# Mutating a minibinder against a Burkholderiales 2Fe-2S protein

The target is a 2Fe-2S iron-sulfur cluster binding domain-containing protein from Burkholderiales, or one domain of it: MPGSSPTPLVSDQTSGSDSGHRVFTARVERADLSFEAPASVPLLQAAELAGLALRNSCRNGTCRTCLCQLVSGEVVYRVEWPGLSAEEKQQGYILPCVAHPSSDLVIRLPA

The starting binder has 86 residues: GRKLKIEVEIRYDKETGKPYKLRITIFRYDEEIGLYRYYAIIAKLLKNGNVKVMIADPDGNIEEEEVSKEEAIEAVKEFLKEVLSQ

Predicted structure:
């Protein structure tokens, strides 16, 4: 029985490693708007489910129509080609159509 | 006067020091829509010696194919010719 376990567990992964089930809160900067942002779905989809219309077109991370900027928080991408330059990533730009939240977020929408 | 930004990322195997992944991304400013358009080619060396090539364009097209090293070199050349000649 490997369950008596030298590692704290034969859970070779922590329960927290499934943070893909986490639900975060995304808030729009300088607005009284927030919405639930599950890690499991792209931020664009979460915003739409909450009735917030974000700019979009391709929904696959290439056309950059959905570009907006994080004020705080973090996202991850599950595609290898998010259409962001290294500088844009450092400045907090994101593509909500393919960005998944990994924390609570504050976002700035383009004017 | 169009503006271009070109990024090249090369990843190296940390034990051998040899490159195994190349990504070239090109951002071309489109004055008619006021946005940079994104083009990318990604070439990743596989264990079998072939290369996985992925090409993305700003219209939402993404192509992916496993090819030989020689074919991957030609794909990179063609990508550059096509995107830079616009």
């Amino acid at each position: 029985m490997p369950g008596s376990s030298p590692t704290p567990l034969v859970s070779d992964q922590t329960s927290g490693s499934d943070s893909g089930h986490r639900v975060f809160t995304a808030r729009v900067e300088r607005a009284d708007l927030s919405f639930e942002a599950p890690a499991s779905v792209p931020l664009l989809q979460a915003a739409e489910l909450a009735g917030l219309a974000l700019r979009n077109s391709c929904r696959n991370g290439t056309c950059r129509t959905c570009l907006c900027q994080l004020v705080s928080g973090e996202v991850v991408y599950r595609v290898e080609w998010p259409g962001l330059s290294a500088e844009e990533k450092q400045q907090g730009y994101i593509l909500p159509c393919v960005a998944h939240p990994s924390s609570d977020l504050v976002i700035r929408l383009p004017a | 006067g169009r503006k271009l930004k070109i990024e090249v990322e090369i990843r190296y195997d940390k034990e051998t020091g040899k490159p195994y992944k190349l990504r070239i991304t090109i951002f071309r400013y489109d004055e008619e829509i006021g946005l940079y358009r994104y083009y990318a080619i990604i070439a990743k060396l596989l264990k079998n010696g072939n290369v996985k090539v992925m090409i993305a364009d700003p219209d939402g097209n993404i192509e992916e194919e496993e090819v030989s090293k020689e074919e991957a070199i030609e794909a990179v050349k063609e990508f550059l010719k096509e995107v830079l000649s616009q």

The binder's strands face two loop segments of the target, Asn60 to Arg64 and Glu80 to Ser85, and the helix beginning at Ala86. All structures and binding effects here, however plausible, are computed rather than measured.

## Isoleucine in place of Glu7

Binder Glu7 rests against target Ser85 and hydrogen-bonds to the backbone of Ala86. Does isoleucine here hurt binding?

Yes, predicted binding suffers greatly, and the mutant finds no reliable placement. A likely factor is that isoleucine's side chain cannot accept a hydrogen bond.

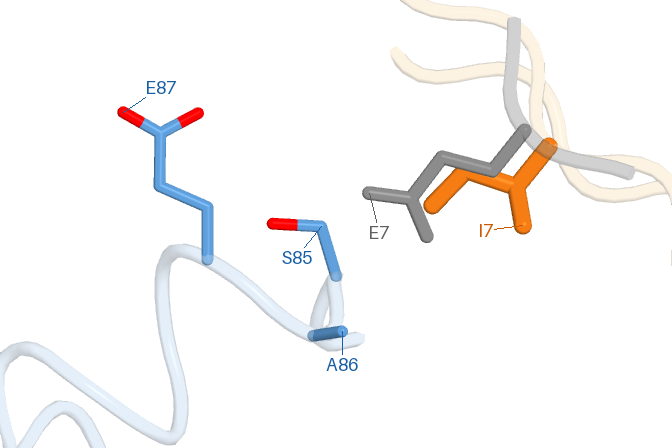
Isoleucine (orange) in place of binder Glu7 (gray), with target Ser85, Ala86 and Glu87 (blue). In every panel, a dashed line is a polar contact in that particular model; only those that persist from model to model count as bonds in the text.

## Lysine in place of Glu7, methionine in place of Lys21, phenylalanine in place of Tyr38

Binder Glu7 bonds to target Ala86, and Lys21 forms a salt bridge with target Glu80. Tyr38 touches target Thr62, Trp81 and Gly83, hydrogen-bonding to the Trp81 backbone. Would you call this mutant stronger or weaker?

Much weaker, by prediction, with no dependable binding position. Each mutation removes a bonding group, but their effects cannot be separated.

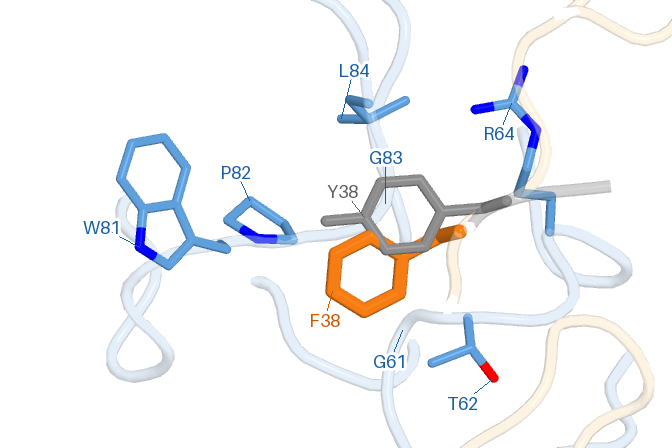
Phenylalanine in place of Tyr38, near target Thr62, Trp81 and Gly83.

## Glutamate in place of Ile62

Binder Ile62 lies against target Asn60, Thr62 and Trp81. Is the glutamate mutant at least as good as the best design so far?

No, it is predicted to fall far short, and its placement is uncertain. Partly burying a charge where a hydrophobic group fits is probably costly.

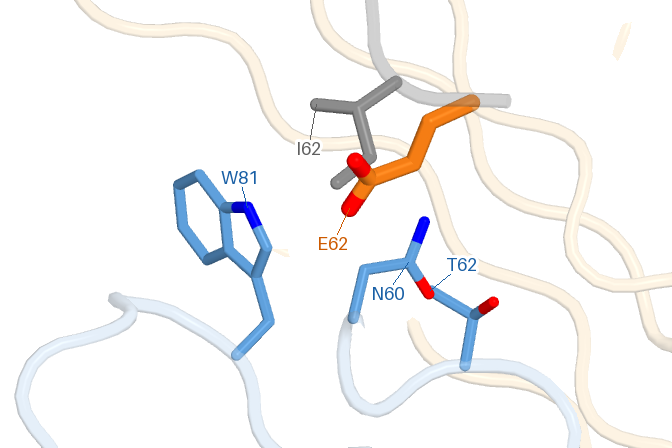
Glutamate in place of Ile62, near target Asn60, Thr62 and Trp81.

## Valine in place of Glu7, alanine in place of Phe27 and Gly60

Binder Glu7 meets target Ser85 and Ala86, while Phe27 covers target Arg64 and Gly83 to Ser85. Binder Gly60 bonds through its backbone to target Asn60 and Thr62. How does this mutant compare with the best design so far?

It is expected to bind far worse, with no trustworthy arrangement on the target. Losing the aromatic ring may matter, though any of the mutations could contribute.

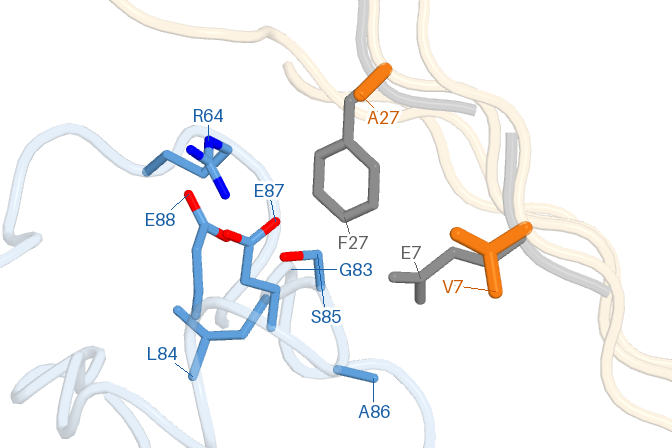
Alanine in place of Phe27 and valine in place of Glu7, overlaid on the earlier pose, with target Arg64 and Gly83 to Glu88.

## Arginine in place of Lys21, tryptophan in place of Phe27, methionine in place of Tyr38

Binder Lys21 pairs with target Glu80, while Phe27 and Tyr38 each touch both target loops. Do these mutations reduce the binder's hold?

Yes, the modelled hold is reduced. The new contacts cannot be read reliably, so the cause stays open.

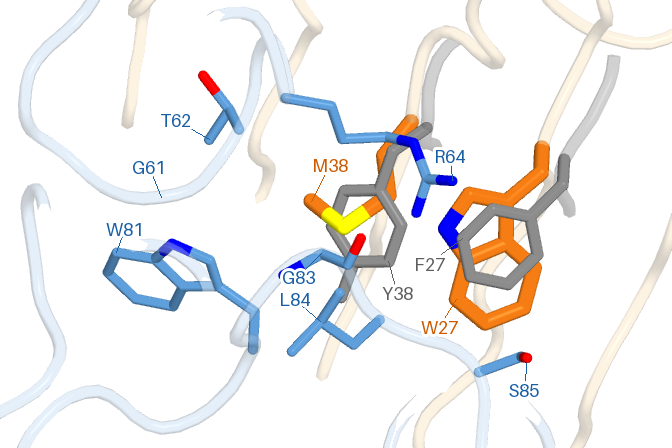
Tryptophan in place of Phe27 and methionine in place of Tyr38, near target Thr62, Arg64, Trp81 and Gly83.

## Glutamine in place of Ile62

Binder Ile62 still touches target Asn60, Thr62 and Trp81. Does glutamine here hurt binding?

Yes, it hurts predicted binding, though less than glutamate does. Placement is again uncertain. The comparison suggests that polarity is unwelcome here and negative charge more so.

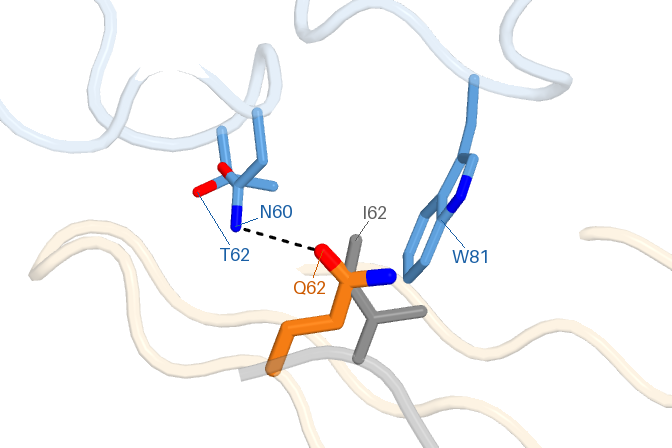
Glutamine in place of Ile62, near target Asn60, Thr62 and Trp81.

## Lysine in place of Leu35

Binder Leu35, on the third strand, has no consistent contact with the target. Would lysine make a stronger or weaker binder?

Stronger, by prediction, and the mutation is carried forward. Lys35 sits near target Arg55, where like charges should repel, so the contacts do not explain the gain.

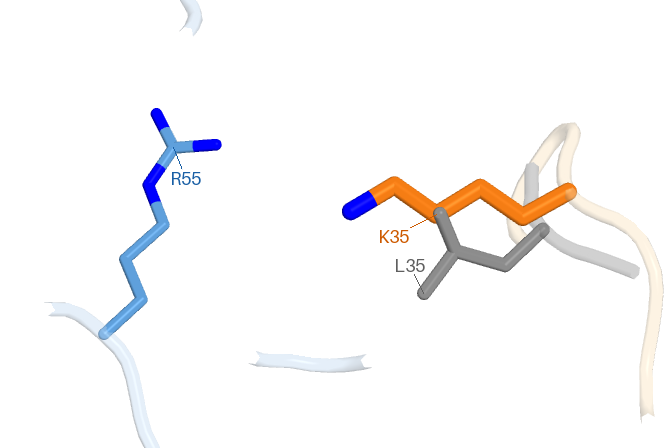
Lysine in place of Leu35, near target Arg55.

## Alanine in place of Ile42

Binder Ile42 leans on target Glu80. The design with Lys35 now sets the bar; does the alanine mutant clear it?

No, its predicted binding falls short. Binder Ala42 and Arg23 now touch target Trp81, while Tyr38 and Ile62 stop packing against it. The smaller side chain seems to rearrange packing around that ring unfavorably.

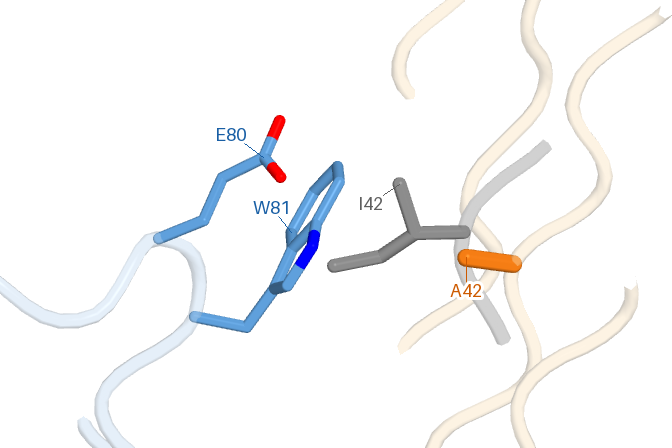
Alanine in place of Ile42, near target Glu80 and Trp81.

## Tyrosine in place of Phe27

Binder Phe27 nestles against target Arg64, Gly83, Leu84 and Ser85. With tyrosine there, how does binding compare?

It is computed to be far worse, with no clear docking position. The added hydroxyl may lack room or a hydrogen-bond partner.

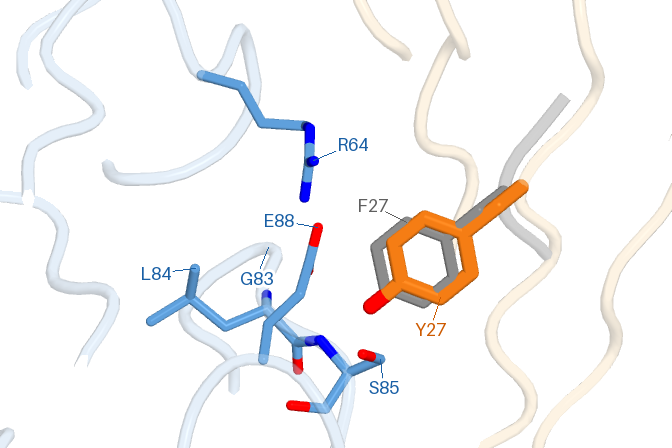
Tyrosine in place of Phe27, near target Arg64, Gly83 to Ser85, and Glu88.

## Arginine in place of Glu7, leucine in place of Ile42, histidine in place of Lys44

Binder Glu7 meets target Ser85 and Ala86, Ile42 touches target Glu80, and Lys44 has no regular partner. Do these mutations loosen the hold?

Yes, the predicted hold is much looser and the placement unreliable. Arginine may suit the start of the target helix poorly, since such sites favor negative charge, but its effect is not isolated.

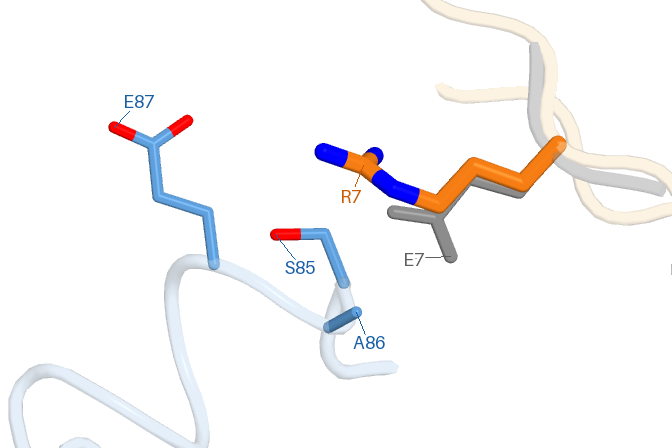
Arginine in place of Glu7, overlaid on the earlier pose, with target Ser85, Ala86 and Glu87.

## Leucine in place of Glu7, serine in place of Tyr38, glutamine in place of Ile62

Binder Glu7 bonds to target Ala86, while Tyr38 and Ile62 both touch target Thr62 and Trp81. Does this combination hurt binding?

Yes, predicted binding declines. Leu7 touches target Ser85 without the Ala86 bond, Ser38 hydrogen-bonds to target Thr62, and Gln62 touches target Trp81. Binder Ala40 and Ile42 also reach Trp81, and Arg37 meets target Cys63, but Gly60 loses its backbone bonds and Phe27 leaves target Ser85. The new contacts may partly compensate, since the decline is smaller than with Ile7 alone.

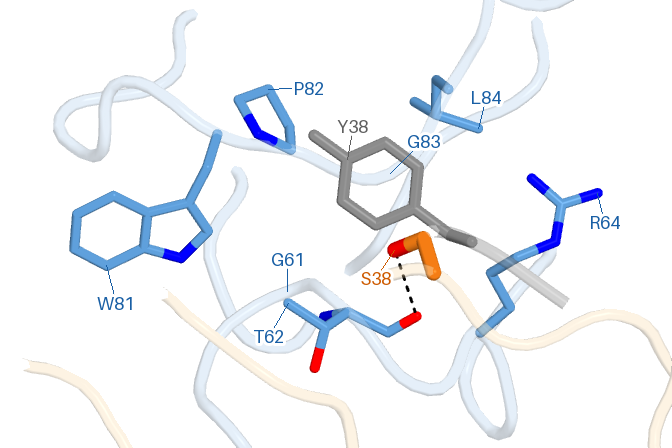
Serine in place of Tyr38, near target Thr62, Trp81 and Gly83.

## Alanine in place of Arg23

Binder Arg23, on the second strand, lies near target Lys89. Would you call the alanine mutant stronger or weaker?

Stronger, as modelled, so Ala23 is kept alongside Lys35. Alanine makes no consistent contact itself, but binder Ile42 gains one with target Trp81. Removing arginine probably relieves charge repulsion and may make room for the ring.

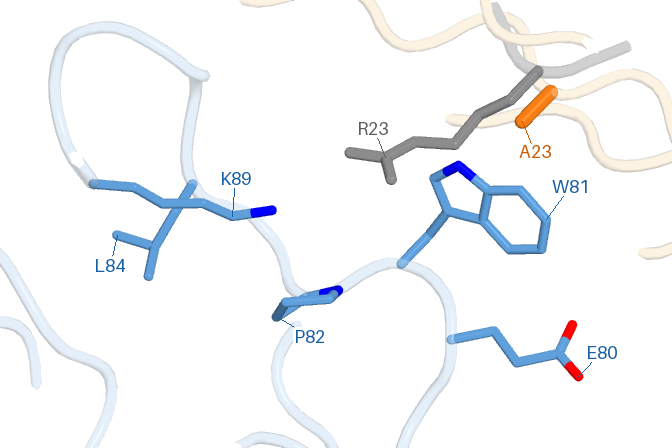
Alanine in place of Arg23, near target Glu80, Trp81 and Lys89.

## Tyrosine in place of Leu4, leucine in place of Thr25, lysine in place of Met54

None of these binder residues consistently touches the target in the best design so far. Does the mutant at least match that design?

Yes, it is predicted to surpass it, and all three mutations are kept. Leu25 and binder Glu9 now lie against target Trp81, although Phe27 leaves target Arg64. Tyr4 and Lys54 find no regular partner. Hydrophobic packing by Leu25 is a plausible reason, but no mutant tests it alone.

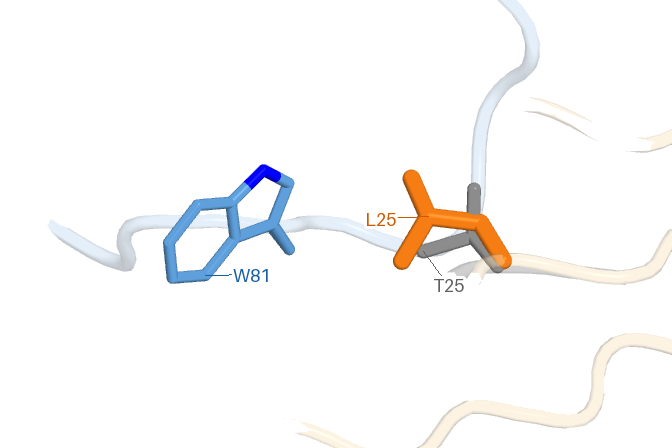
Leucine in place of Thr25, near target Trp81.

## Leucine in place of Phe27

Binder Phe27 now covers target Gly83, Leu84 and Ser85. How does the leucine mutant compare with the best design so far?

Its predicted binding is far worse. Leu27 touches target Arg64 and Ser85 but loses Gly83 and Leu84. This stretch seems to need a flat ring as well as hydrophobicity.

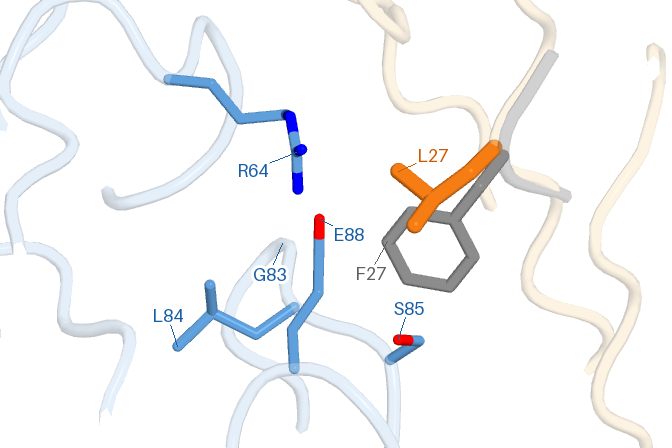
Leucine in place of Phe27, near target Arg64 and Gly83 to Ser85.

## Arginine in place of Lys21

Binder Lys21 pairs with target Glu80 and now also lies along Trp81. Does arginine reduce the hold?

Yes, the computed hold weakens. The salt bridge survives, but Arg21 and binder Arg11 no longer rest on target Trp81, and Glu9 loses its hydrogen bond to it. Arginine's broader tip probably disturbs the fit around the ring.

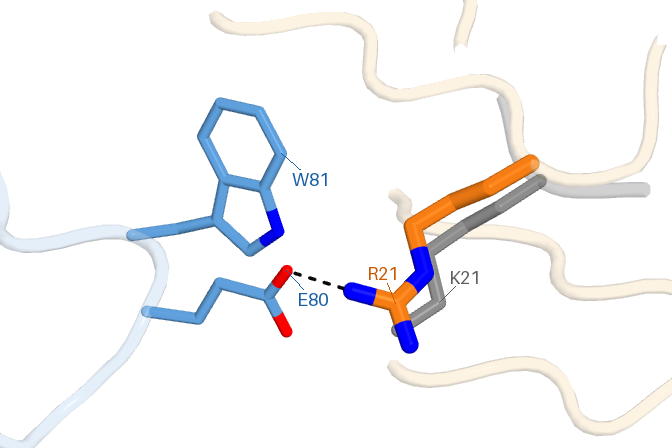
Arginine in place of Lys21, near target Glu80 and Trp81.

## Leucine in place of Ala23

In the best design so far, binder Ala23 touches target Trp81. Does leucine hurt binding?

Yes, predicted binding drops sharply. Leu23 only grazes target Glu80. Binder Glu9 and Arg11 lose target Trp81 while Lys54 gains it, suggesting that the extra bulk displaces the ring.

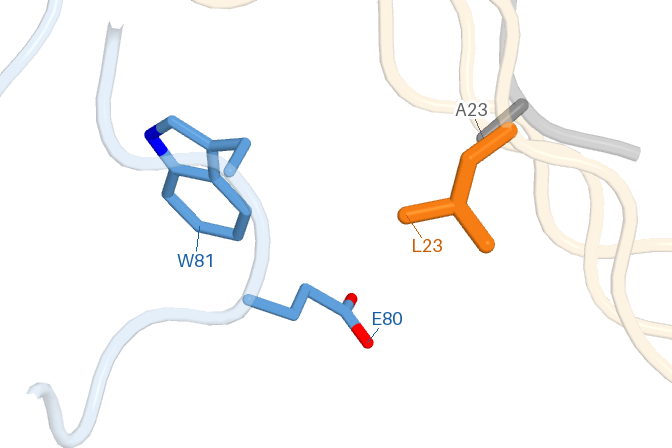
Leucine in place of Ala23, near target Glu80 and Trp81.

## Glutamate in place of Arg11, glycine in place of Ala23, valine in place of Tyr38

Binder Arg11 pairs with target Glu80 and, like Ala23, touches Trp81. Tyr38 bonds to the Trp81 backbone and touches target Thr62 and Gly83. Would this mutant be stronger or weaker?

Weaker, by prediction. The binder shifts, Glu11 and Gly23 lack consistent contacts, and Val38 touches target Thr62 and Gly83, bonding backbone to backbone with Thr62. Despite gains elsewhere, binder Glu9 loses target Trp81 and Lys5 loses its salt bridge with target Glu87. Disruption around Trp81 may be responsible, though no single mutation can be blamed.

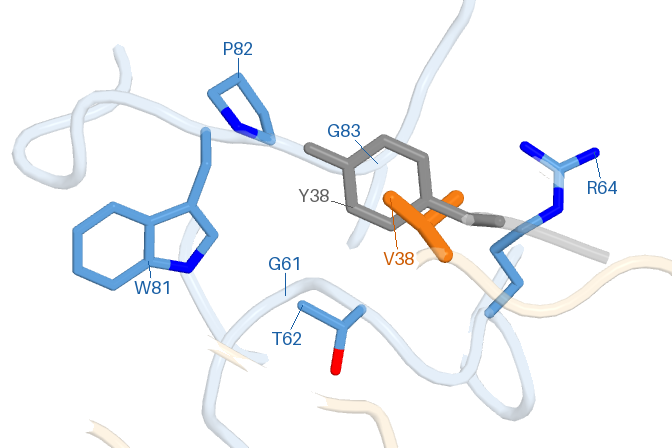
Valine in place of Tyr38, near target Thr62, Trp81 and Gly83.

## Tryptophan in place of Glu7

Binder Glu7 touches target Ser85 and Ala86, bonding to the latter's backbone. Is the tryptophan mutant at least as good as the best design so far?

No, it is expected to fall far short and has no reliable placement. A bulky ring presumably cannot replace the carboxylate at the start of the target helix.

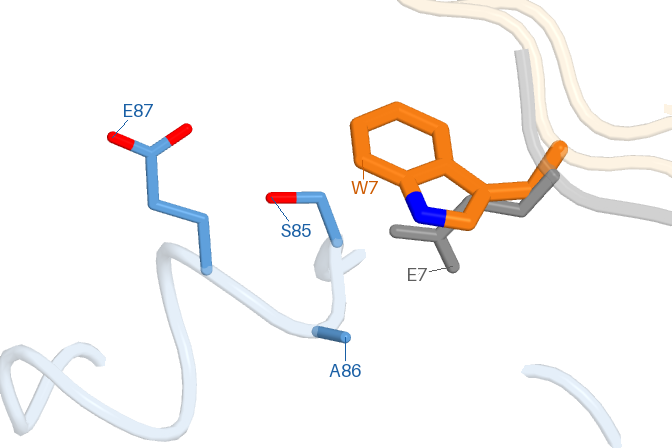
Tryptophan in place of Glu7, near target Ser85, Ala86 and Glu87.

## Leucine in place of Asp59

Binder Asp59, in a loop, just brushes target Cys63. With leucine there, how does binding compare?

It is predicted to be comparable, and the mutation is not kept. Leucine's contact with Cys63 is equally slight, which probably explains the indifference.

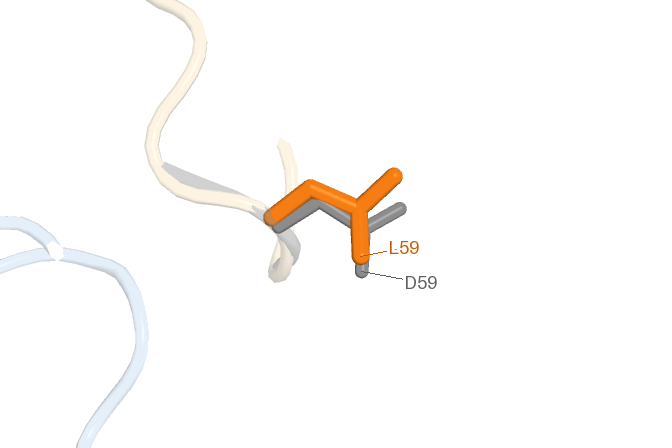
Leucine in place of Asp59, with no target residue close enough to be drawn.

## What this target wants from a binder

The best design overall, predicted to bind far better than the start, carries Tyr4, Ala23, Leu25, Lys35 and Lys54: GRKYKIEVEIRYDKETGKPYKLAILIFRYDEEIGKYRYYAIIAKLLKNGNVKVKIADPDGNIEEEEVSKEEAIEAVKEFLKEVLSQ

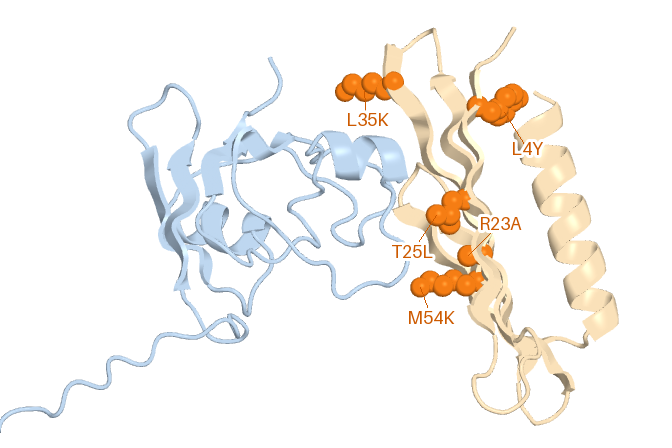
The final complex, with the target pale blue, the binder pale orange and the changed side chains as orange spheres.

The predictions favor a close fit around target Trp81, supplied by binder Glu9, Arg11, Lys21, Ala23, Leu25 and Ile42, with Arg11 and Lys21 also pairing with target Glu80. Size matters here: alanine is preferred to arginine or leucine at position 23, lysine to arginine at 21, and isoleucine to alanine at 42.

They also favor glutamate at binder position 7, bonding to the backbone of target Ala86, phenylalanine at 27 over target Gly83 to Ser85, and hydrophobic isoleucine at 62 against target Asn60 and Thr62. Binder Tyr38 spans both loops and seems worth keeping, though it is only ever mutated in combination. Backbone bonds from binder Tyr36 and Gly60 to target Arg64 and Asn60, and a salt bridge from Lys5 to target Glu87, round out the modelled interface. Binder Lys35 is favored for unclear reasons.

The predictions argue against replacing binder Glu7, altering the Phe27 ring, adding bulk at position 23, or putting a polar side chain, especially an acidic one, at position 62.